Antibody variants against the selenium metabolism protein YedF

The target was YedF, a sulfurtransferase-like selenium metabolism protein from Bacillales, and the binder was an antibody Fv.

Target sequence, possibly one domain of the protein: MVIDYTLDLRGEPCPFPVIYSLETLKDMKKGEVLQVIADCPASFKNVPEEVVKHGYTLAKEPYKDGQDLYFFIQV

Starting Fv: VH: QVQLVQSGAEVKKPGASVKVSCKAFGYTSTFFAIHWVRQAPGQGLEWVGWIRIRSGRTNYAQKFQGRVTMTRDTSISTAYMELSRLRSDDTAVYYCARGDPKFGSLDIWGQGTMVTVSS VL: DIQMTQSPSSVSASVGDRVTIACRASESVNKYLNWYQQRPGKAPQLLIYAASRLASGVPSRFSGSGSGTDFTLTINSLQPEDFATYYCQQANSGRLTFGGGTKLEIK

The two are predicted to dock like this:
Amino acid sequence: MVIDYTLDLRGEPCPFPVIYSLETLKDMKKGEVLQVIADCPASFKNVPEEVVKHGYTLAKEPYKDGQDLYFFIQV
Amino acid sequence: QVQLVQSGAEVKKPGASVKVSCKAFGYTSTFFAIHWVRQAPGQGLEWVGWIRIRSGRTNYAQKFQGRVTMTRDTSISTAYMELSRLRSDDTAVYYCARGDPKFGSLDIWGQGTMVTVSS
Amino acid sequence: DIQMTQSPSSVSASVGDRVTIACRASESVNKYLNWYQQRPGKAPQLLIYAASRLASGVPSRFSGSGSGTDFTLTINSLQPEDFATYYCQQANSGRLTFGGGTKLEIK
């Protein structure tokens, strides 16, 4: 899997990981993959749910590494 | 349409602090981060740090860690940079700039604030 | 932090010339490489982002290329307004680093 961009949102309180992810995805080209890193626990559920609602797909299953949450979103 | 307007020039003595403001005009809900970049006379650009406007999270260049504080007041769309324990080599023009979250590019710049540190 | 090395530090050229400016990163920055133009006494302006994309309003005589560690800015058919200082800047690490600049002077 090729990651086109990485958005490091660790330290951002919820709901900003969702907000910033959606703003970033909006200007990306179809087929590109955004990696998002966050550490607000609610983001583990909310980021995947909201990006899918907006018509994006998950290029890889979200996972945790300690407090860090990793997401891979395809436009 | 989006503009960044900075506070006026400052003259300070060594050991003092300076606080520069950066007010955003236009639609500010699209600002991800405000960066601060300085330029000493005749020199290149030096990144000082950024503040994410909504969360208030900051990231400072190692050189400035412990001497710089970045804050914001979202009610008046203004970011601030405070640099303490000034020395003569802090004399520079200090710019604020809007950072793009996707590319890390600085697409809108303030006009710059000259800070002169002299005895 | 990732170090950015620009070359040359200065170049003299004539209107109509083609100029190439190089920028090298100490480690890969992928496509997170941006270029700025700064005219004397003015704030910098974004010229190229994501290595090769023109910022809004930038003439097509400017182009950028490269990925990883080695990048170039090319200016075709220099115009009088292009005599300025050019900076590259990386954003891959969440902490920005600028190159030392390249001053483009009229011959």
């Amino acid at each position: 899997m090729v990651i086109d961009y990485t958005l490091d949102l660790r330290g951002e309180p919820c709901p900003f990981p969702v907000i910033y992810s959606l703003e970033t995805l909006k200007d990306m080209k179809k087929g590109e993959v955004l990696q998002v890193i966050a550490d607000c626990p609610a983001s583990f559920k909310n980021v995947p749910e909201e990006v899918v609602k907006h018509g994006y797909t998950l290029a890889k299953e979200p996972y945790k590494d300690g407090q860090d949450l990793y997401f891979f979103i395809q436009v | 349409q989006v503009q960044l307007v900075q506070s006026g020039a400052e003259v300070k003595k060594p050991g003092a602090s300076v606080k520069v403001s950066c007010k955003a005009f236009g639609y500010t809900s699209t600002f991800f981060a405000i960066h601060w970049v300085r330029q000493a006379p005749g020199q290149g650009l030096e990144w000082v740090g950024w503040i994410r406007i909504r969360s208030g999270r900051t990231n400072y260049a190692q050189k400035f860690q412990g001497r710089v504080t970045m804050t914001r007041d979202t009610s008046i769309s203004t970011a601030y940079m405070e640099l303490s324990r000034l020395r003569s080599d802090d004399t520079a023009v200090y710019y604020c700039a809007r950072g793009d979250p996707k590319f890390g590019s600085l697409d809108i710049w303030g006009q710059g604030t000259m800070v002169t540190v002299s005895s | 932090d990732i170090q950015m090395t620009q070359s040359p530090s200065s170049v003299s050229a004539s209107v109509g010339d083609r100029v190439t400016i190089a920028c090298r990163a100490s480690e890969s920055v992928n496509k997170y490489l941006n270029w700025y133009q700064q005219r004397p006494g003015k704030a910098p302006q974004l010229l190229i982002y994501a290595a090769s994309r023109l910022a809004s309003g930038v003439p097509s005589r400017f182009s950028g290329s490269g990925s990883g560690t080695d990048f170039t800015l090319t200016i075709n058919s220099l115009q009088p307004e292009d005599f300025a200082t050019y900076y590259c800047q990386q954003a891959n690490s969440g902490r920005l680093t600028f190159g030392g600049g390249t001053k483009l002077e009229i011959k």

The site took in a target strand (Y5 to D8), its flanking loops, a helix face (Y20, E23, T24 and D27), and the loop and strand after that helix. Below, antibody residues are marked HC for heavy chain or LC for light chain, and unmarked residues are the target's. Numbering is sequential along each chain.

All structures and binding outcomes came from a model's prediction and assessment of each interface, and none was measured. Each candidate was made from, and compared with, the best design so far, called the incumbent.

Candidate 1. HC S29E/LC Y32R left predicted binding essentially unchanged. HC position 29, in CDR-H1, made no consistent contact as either residue. In CDR-L1, LC R32 lay against Y5 and hydrogen-bonded to the T6 backbone just as the tyrosine had, so those contacts did not require an aromatic ring. The starting design remained the incumbent.

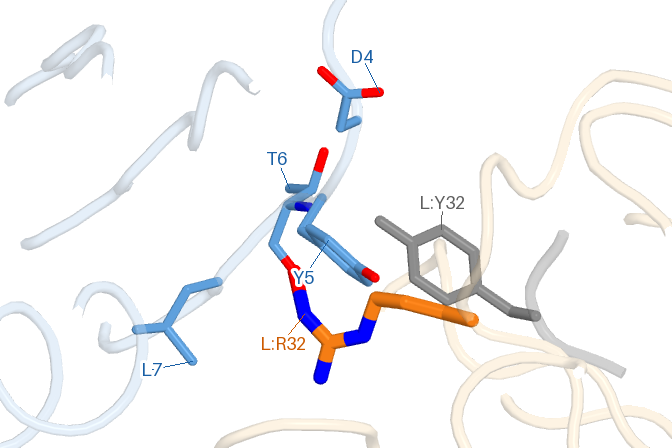
LC Y32R near target D4 to L7, with the old side chain gray, the new one orange and the target residues blue. Each close-up shows one of several predicted models, with close polar atoms joined by dashes; the text counts only contacts that most of the models share.

Candidate 2. HC R54S/R57Y was a poorer predicted binder and was dropped. In the incumbent's CDR-H2, HC R54 rested on F16, while HC R57 lay along R10 and G11 and hydrogen-bonded to the R10 backbone. The candidate could not be placed reliably on the target, perhaps because one or both long side chains had helped locate the loop.

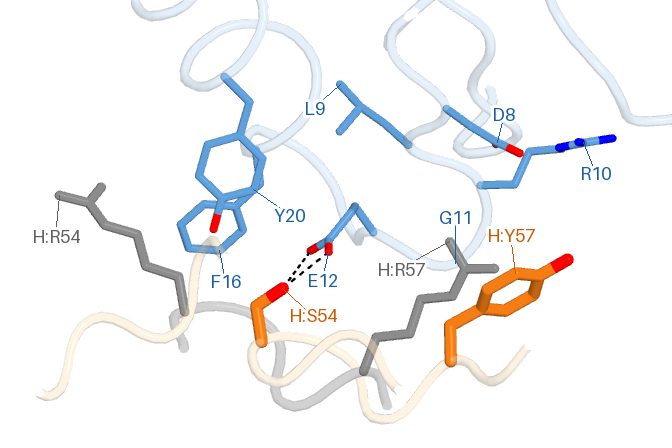
HC R54S/R57Y with target D8 to E12, F16 and Y20.

Candidate 3. HC S55P/R57K came out behind in the prediction. HC S55 had only grazed E12, whereas HC R57 had held the R10 backbone. Lysine keeps arginine's charge but lacks its flat hydrogen-bonding group, and proline restricts a loop's shape. Either could have mattered, but the modelled complex was too uncertain to tell.

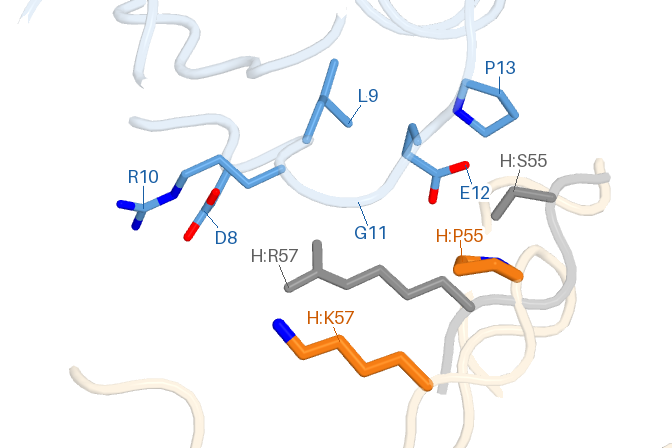
HC S55P/R57K beside target D8 to P13.

Candidate 4. HC S55A/LC Y32F was predicted to weaken binding. Each mutation removed a hydroxyl, one near E12 and the other from the residue that hydrogen-bonded to the T6 backbone. Loss of that bond was a plausible cause, although no dependable binding geometry emerged to confirm it. Neither mutation was kept.

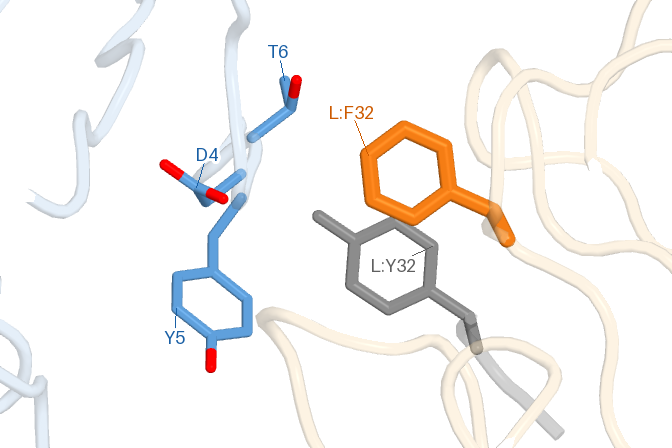
LC Y32F beside target D4, Y5 and T6.

Candidate 5. LC Y32E/S93N was a far better predicted binder and became the incumbent. LC E32 preserved both the contact with Y5 and the bond to the T6 backbone, while LC position 93, in CDR-L3, had no stable contact before or after. Across the interface, HC R54 gained a salt bridge to E12, contact with P13 and a hydrogen bond to Y20, and HC R57 stopped resting on R10. The local contacts did not explain so large a gain, which may have reflected a better fit of the whole Fv.

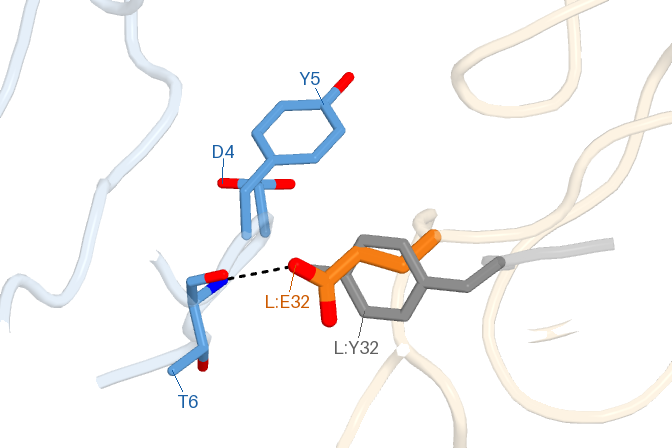
LC Y32E with target D4, Y5 and T6.

Candidate 6. With HC R54T/LC E32Y, predicted binding was greatly reduced. HC T54 still reached F16 and Y20 but lost P13 and the E12 salt bridge, and the restored LC tyrosine made the same contacts as the glutamate. The antibody shifted on the target, and HC R52 lost its bond to the D8 backbone. The two mutations' effects could not be separated, and the incumbent stood.

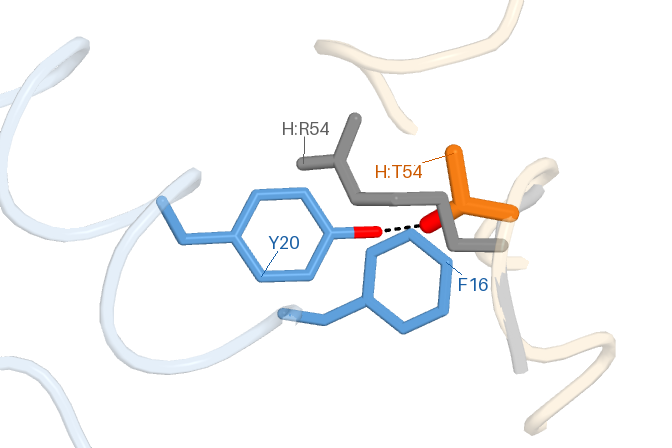
HC R54T near target F16 and Y20, with the incumbent superimposed on the candidate's pose.

Candidate 7. HC R57P/K102A was predicted to be damaging. In this incumbent HC R57 touched G11 and formed a salt bridge with D39, whereas proline only brushed G11. HC K102, in CDR-H3, had lain against E23 and T24 on the helix and paired with D27, and alanine kept only T24. The HC R54 bridge to E12 also disappeared. The shorter side chains seemed to give up interactions with too little in return.

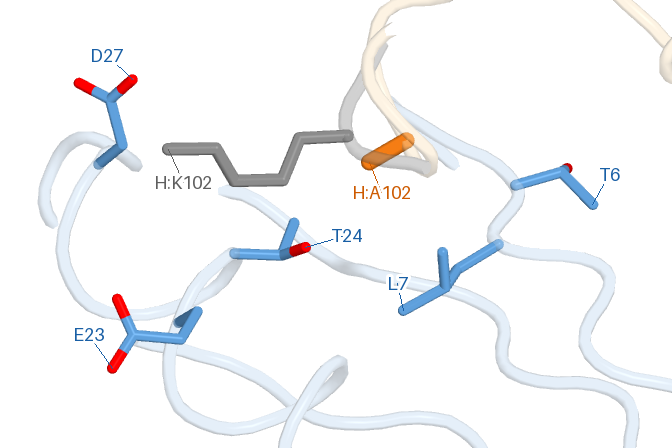
HC K102A with target T6, L7, E23, T24 and D27.

Candidate 8. Predicted binding was reduced by HC P101V/K102N, and the pair was set aside. HC P101 had sat against Y20, but valine found no lasting partner. HC N102 touched and hydrogen-bonded to T24, while giving up E23 and the D27 salt bridge. A small polar side chain apparently could not offset the combined loss of contact along the helix.

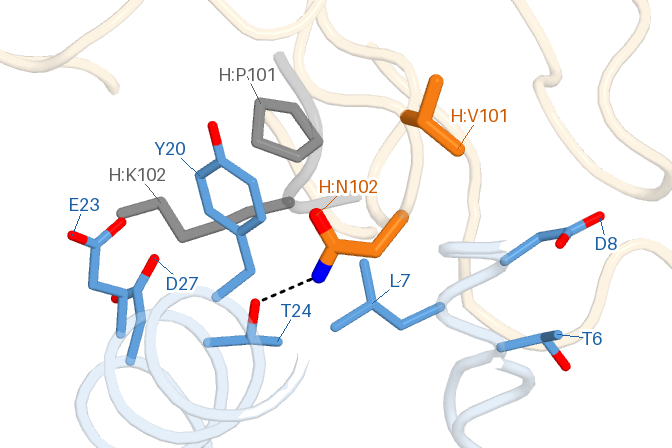
HC P101V/K102N facing target Y20, E23, T24 and D27.

Candidate 9. LC Y49S/N92R came out ahead in the prediction, and both mutations were carried forward. The framework residue LC Y49 had only skimmed D27, and serine made no persistent contact. Neither residue at LC position 92, in CDR-L3, engaged the target steadily, though HC R57 regained its contact with R10. Added positive charge might have suited this acid-rich site, but the direct contacts offered no clear explanation.

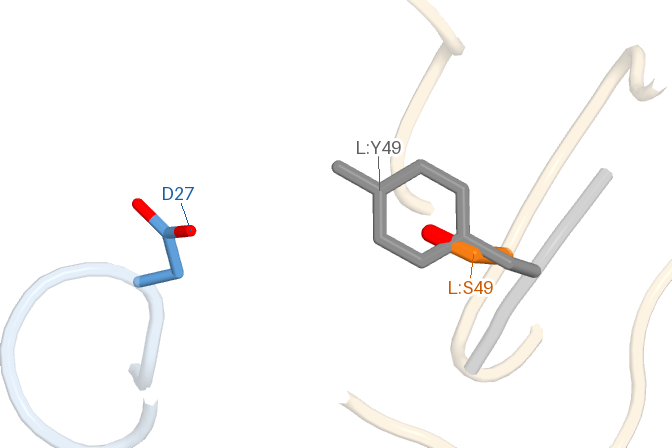
LC Y49S near target D27.

Candidate 10. HC T30G/LC E32H was a much poorer predicted binder. The backbone of HC T30 had hydrogen-bonded to Y20, which glycine scarcely reached. LC H32 retained the contacts with Y5 and T6, but LC R53 lost its salt bridge to D27 and HC F103 lost M28. A more flexible CDR-H1 or the missing LC carboxylate could have been responsible. The incumbent was retained.

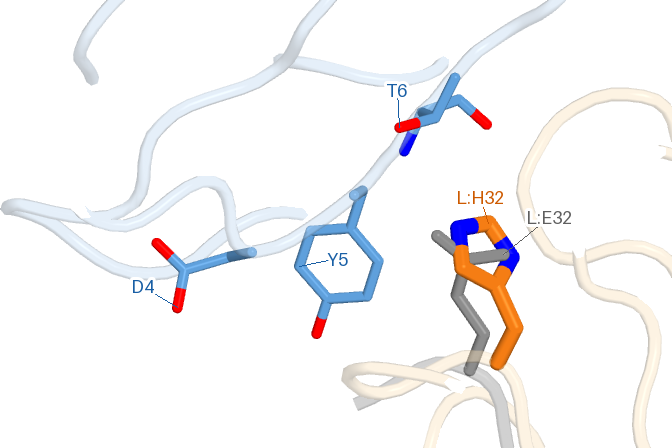
LC E32H alongside target D4, Y5 and T6.

Candidate 11. HC R52A/F103L was predicted to weaken binding severely. HC R52 had hydrogen-bonded to the backbone at D8 and R10, which alanine's side chain cannot do. The ring of HC F103 had spanned strand and helix, touching Y5, T24, D27 and M28, and leucine offers less surface. The candidate had no trustworthy placement, so these remained possible causes only.

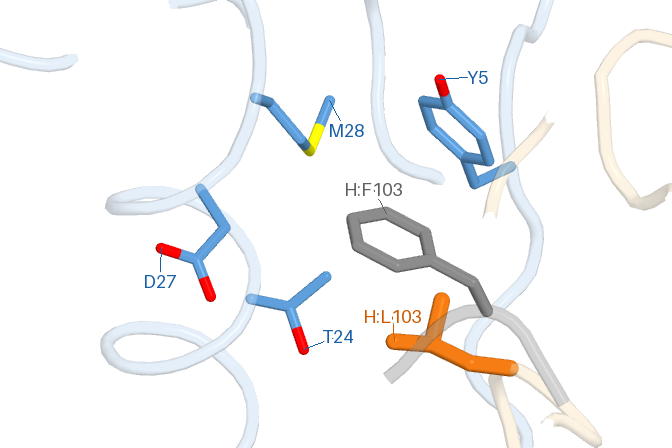
HC F103L among target Y5, T24, D27 and M28, with the candidate superimposed on the incumbent's pose.

Candidate 12. HC R54L/P101V came out far behind in the prediction. HC L54 kept F16 but lost the interactions with E12, P13 and Y20, while HC V101 this time maintained contact with Y20. The antibody moved, and HC T30 and HC F32 lost their hold on Y20 and on L9 and E12, respectively. The cost may have come from this wider rearrangement as well as the missing polar bonds.

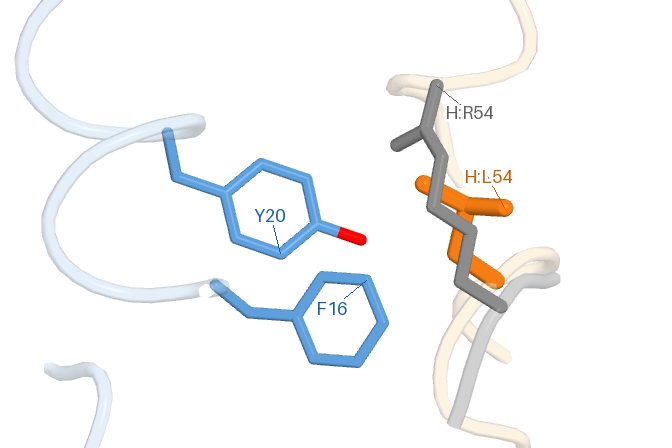
HC R54L near target F16 and Y20, with the incumbent overlaid on the candidate's pose.

Candidate 13. HC P101I/LC K31N was predicted to be highly damaging. HC I101 still met Y20. LC K31 had lain against D4 and Y5 and formed salt bridges with target D4 and target E32. Asparagine kept Y5 and hydrogen-bonded to D4, but offered no charge to the two acids. That was a likely cost, although replacing the proline may also have contributed, and HC T30 and HC F32 again lost contacts.

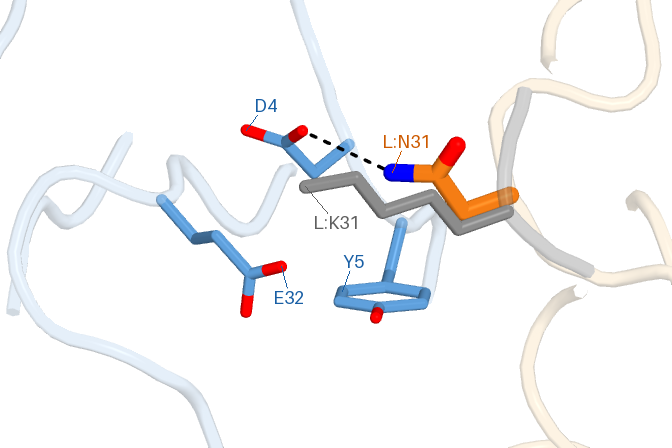
LC K31N with target D4, Y5 and E32.

Candidate 14. Predicted binding was sharply reduced with HC R52N/R57D. Between them, the arginines had hydrogen-bonded to the backbone at D8 and R10. Although HC R57 sat close to the like-charged R10, an acid there did not yield a credible complex in this pairing. Reach and hydrogen bonding to the backbone probably mattered more than matching that charge.

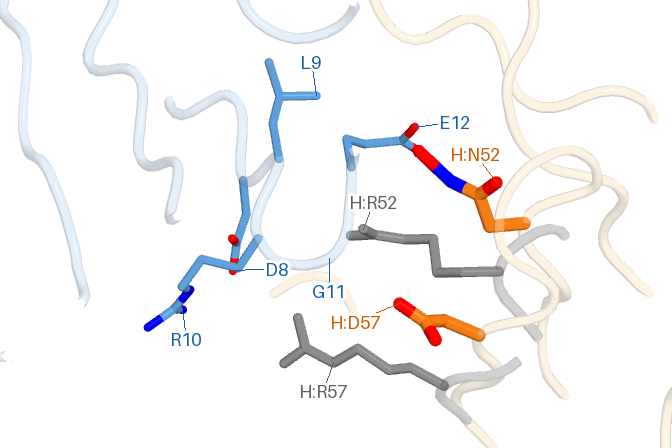
HC R52N/R57D beside target D8 to E12.

Candidate 15. The single mutation LC N30G was predicted to strengthen binding and gave the new incumbent. The asparagine had hydrogen-bonded to the I3 backbone, whereas glycine made only glancing contact with I3 and D4. In CDR-H1, HC F31 took over contacts with L9, E12 and Y20 from HC F32 and HC T30. The gain belonged to this mutation despite the lost bond, perhaps because a smaller, more flexible residue let the Fv settle more favorably.

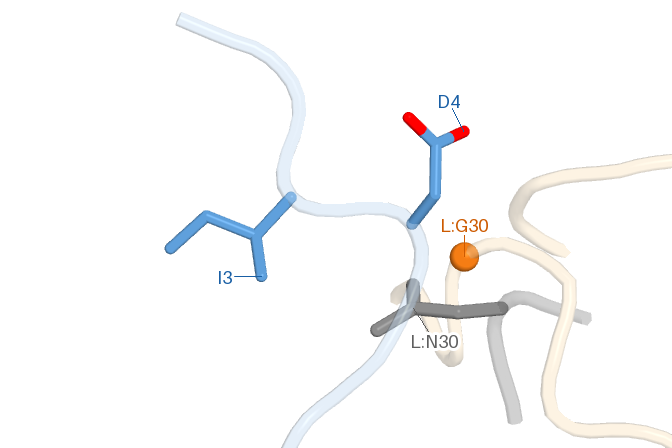
LC N30G next to target I3 and D4.

Candidate 16. HC F103M/LC E32R was a far poorer predicted binder. HC M103 kept Y5 but lost D27. LC E32 had fitted against Y5 and T6 and hydrogen-bonded to both the backbone and side chain of T6, while arginine hardly reached either residue. The antibody changed position and HC F31 lost its new contacts. Arginine had been tolerated in place of tyrosine in candidate 1, so the cost here may have lain in losing the glutamate, the HC ring or both.

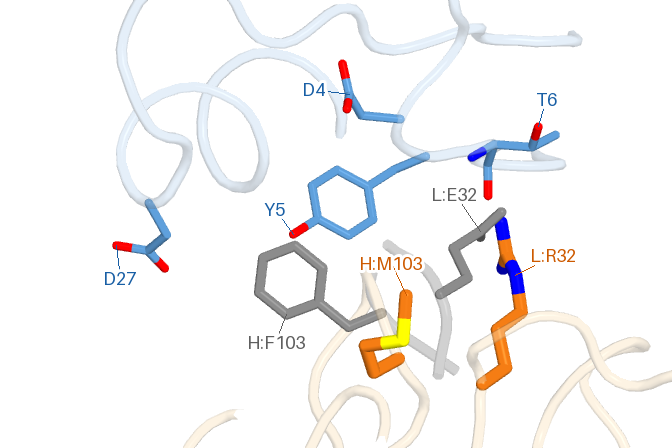
HC F103M/LC E32R with target D4, Y5, T6 and D27.

Candidate 17. HC R54V/K102L was predicted to be advantageous and was kept. HC R54 by then touched only F16, so it probably had less to lose than in candidates 6 and 12, and valine merely grazed Y20. HC L102 gave up the D27 salt bridge but nestled against Y5, T24, D27 and M28, and HC P101 gained contact with T24. Set beside the alanine and asparagine tried there, this suggested that a larger hydrophobic side chain could more than replace the charge pair, though leucine was not tested alone.

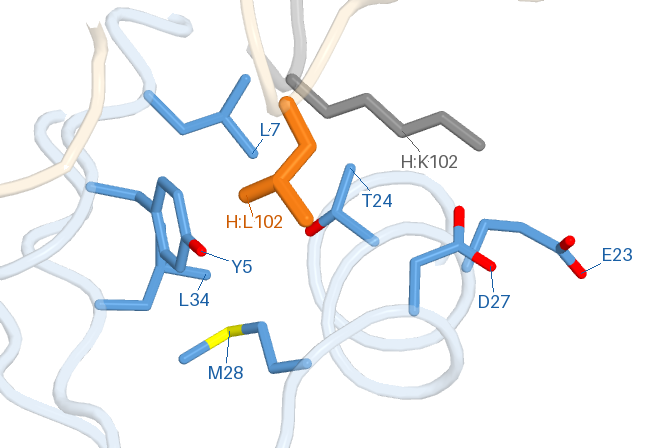
HC K102L among target Y5, L7, T24, D27, M28 and L34.

Candidate 17 was the best design overall and a far better predicted binder than the start, with a confidently modelled interface. It carried HC R54V/K102L and LC N30G/Y32E/Y49S/N92R/S93N.

Final Fv: VH: QVQLVQSGAEVKKPGASVKVSCKAFGYTSTFFAIHWVRQAPGQGLEWVGWIRIVSGRTNYAQKFQGRVTMTRDTSISTAYMELSRLRSDDTAVYYCARGDPLFGSLDIWGQGTMVTVSS VL: DIQMTQSPSSVSASVGDRVTIACRASESVGKELNWYQQRPGKAPQLLISAASRLASGVPSRFSGSGSGTDFTLTINSLQPEDFATYYCQQARNGRLTFGGGTKLEIK

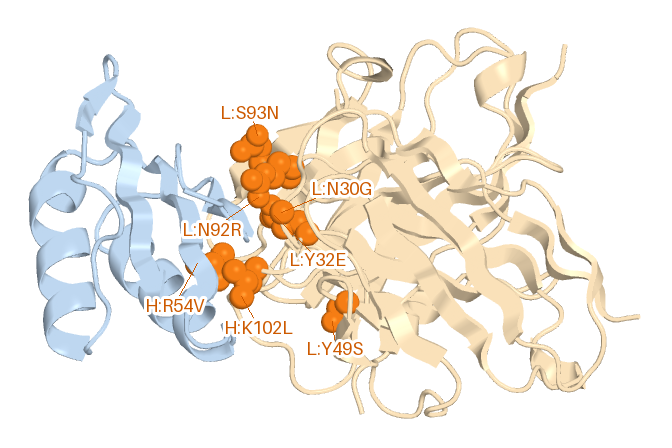
The whole final complex, with the target pale blue, the antibody pale orange and the side chains that differ from the start as orange spheres.

The predictions favored a binder that combined hydrogen bonds to the target's backbone with hydrophobic contact between its strand and helix. At one end of the strand, HC R52 and HC R57 held the D8 and R10 backbone, with HC R52 and HC S55 also engaging E12. At the other, LC E32 hydrogen-bonded to T6 and the positive LC K31 paired with target E32, while LC R92 and LC N93 reached I3 and T6 in the final model. Between strand and helix, the preferred residues were leucine at HC 102 and phenylalanine at HC 103 around Y5, with HC P101 and HC F31 against the helix. Glycine was favored over asparagine at LC 30, the only preference shown by a lone mutation.

The predictions argued against replacing HC R52, HC R57, HC P101, HC F103, LC K31 or LC E32, and against short side chains at HC 102, although each warning rested on paired mutations. They did not favor preserving every polar contact, since a hydrogen bond at LC 30 and a salt bridge at HC 102 were each given up in candidates with improved predicted binding.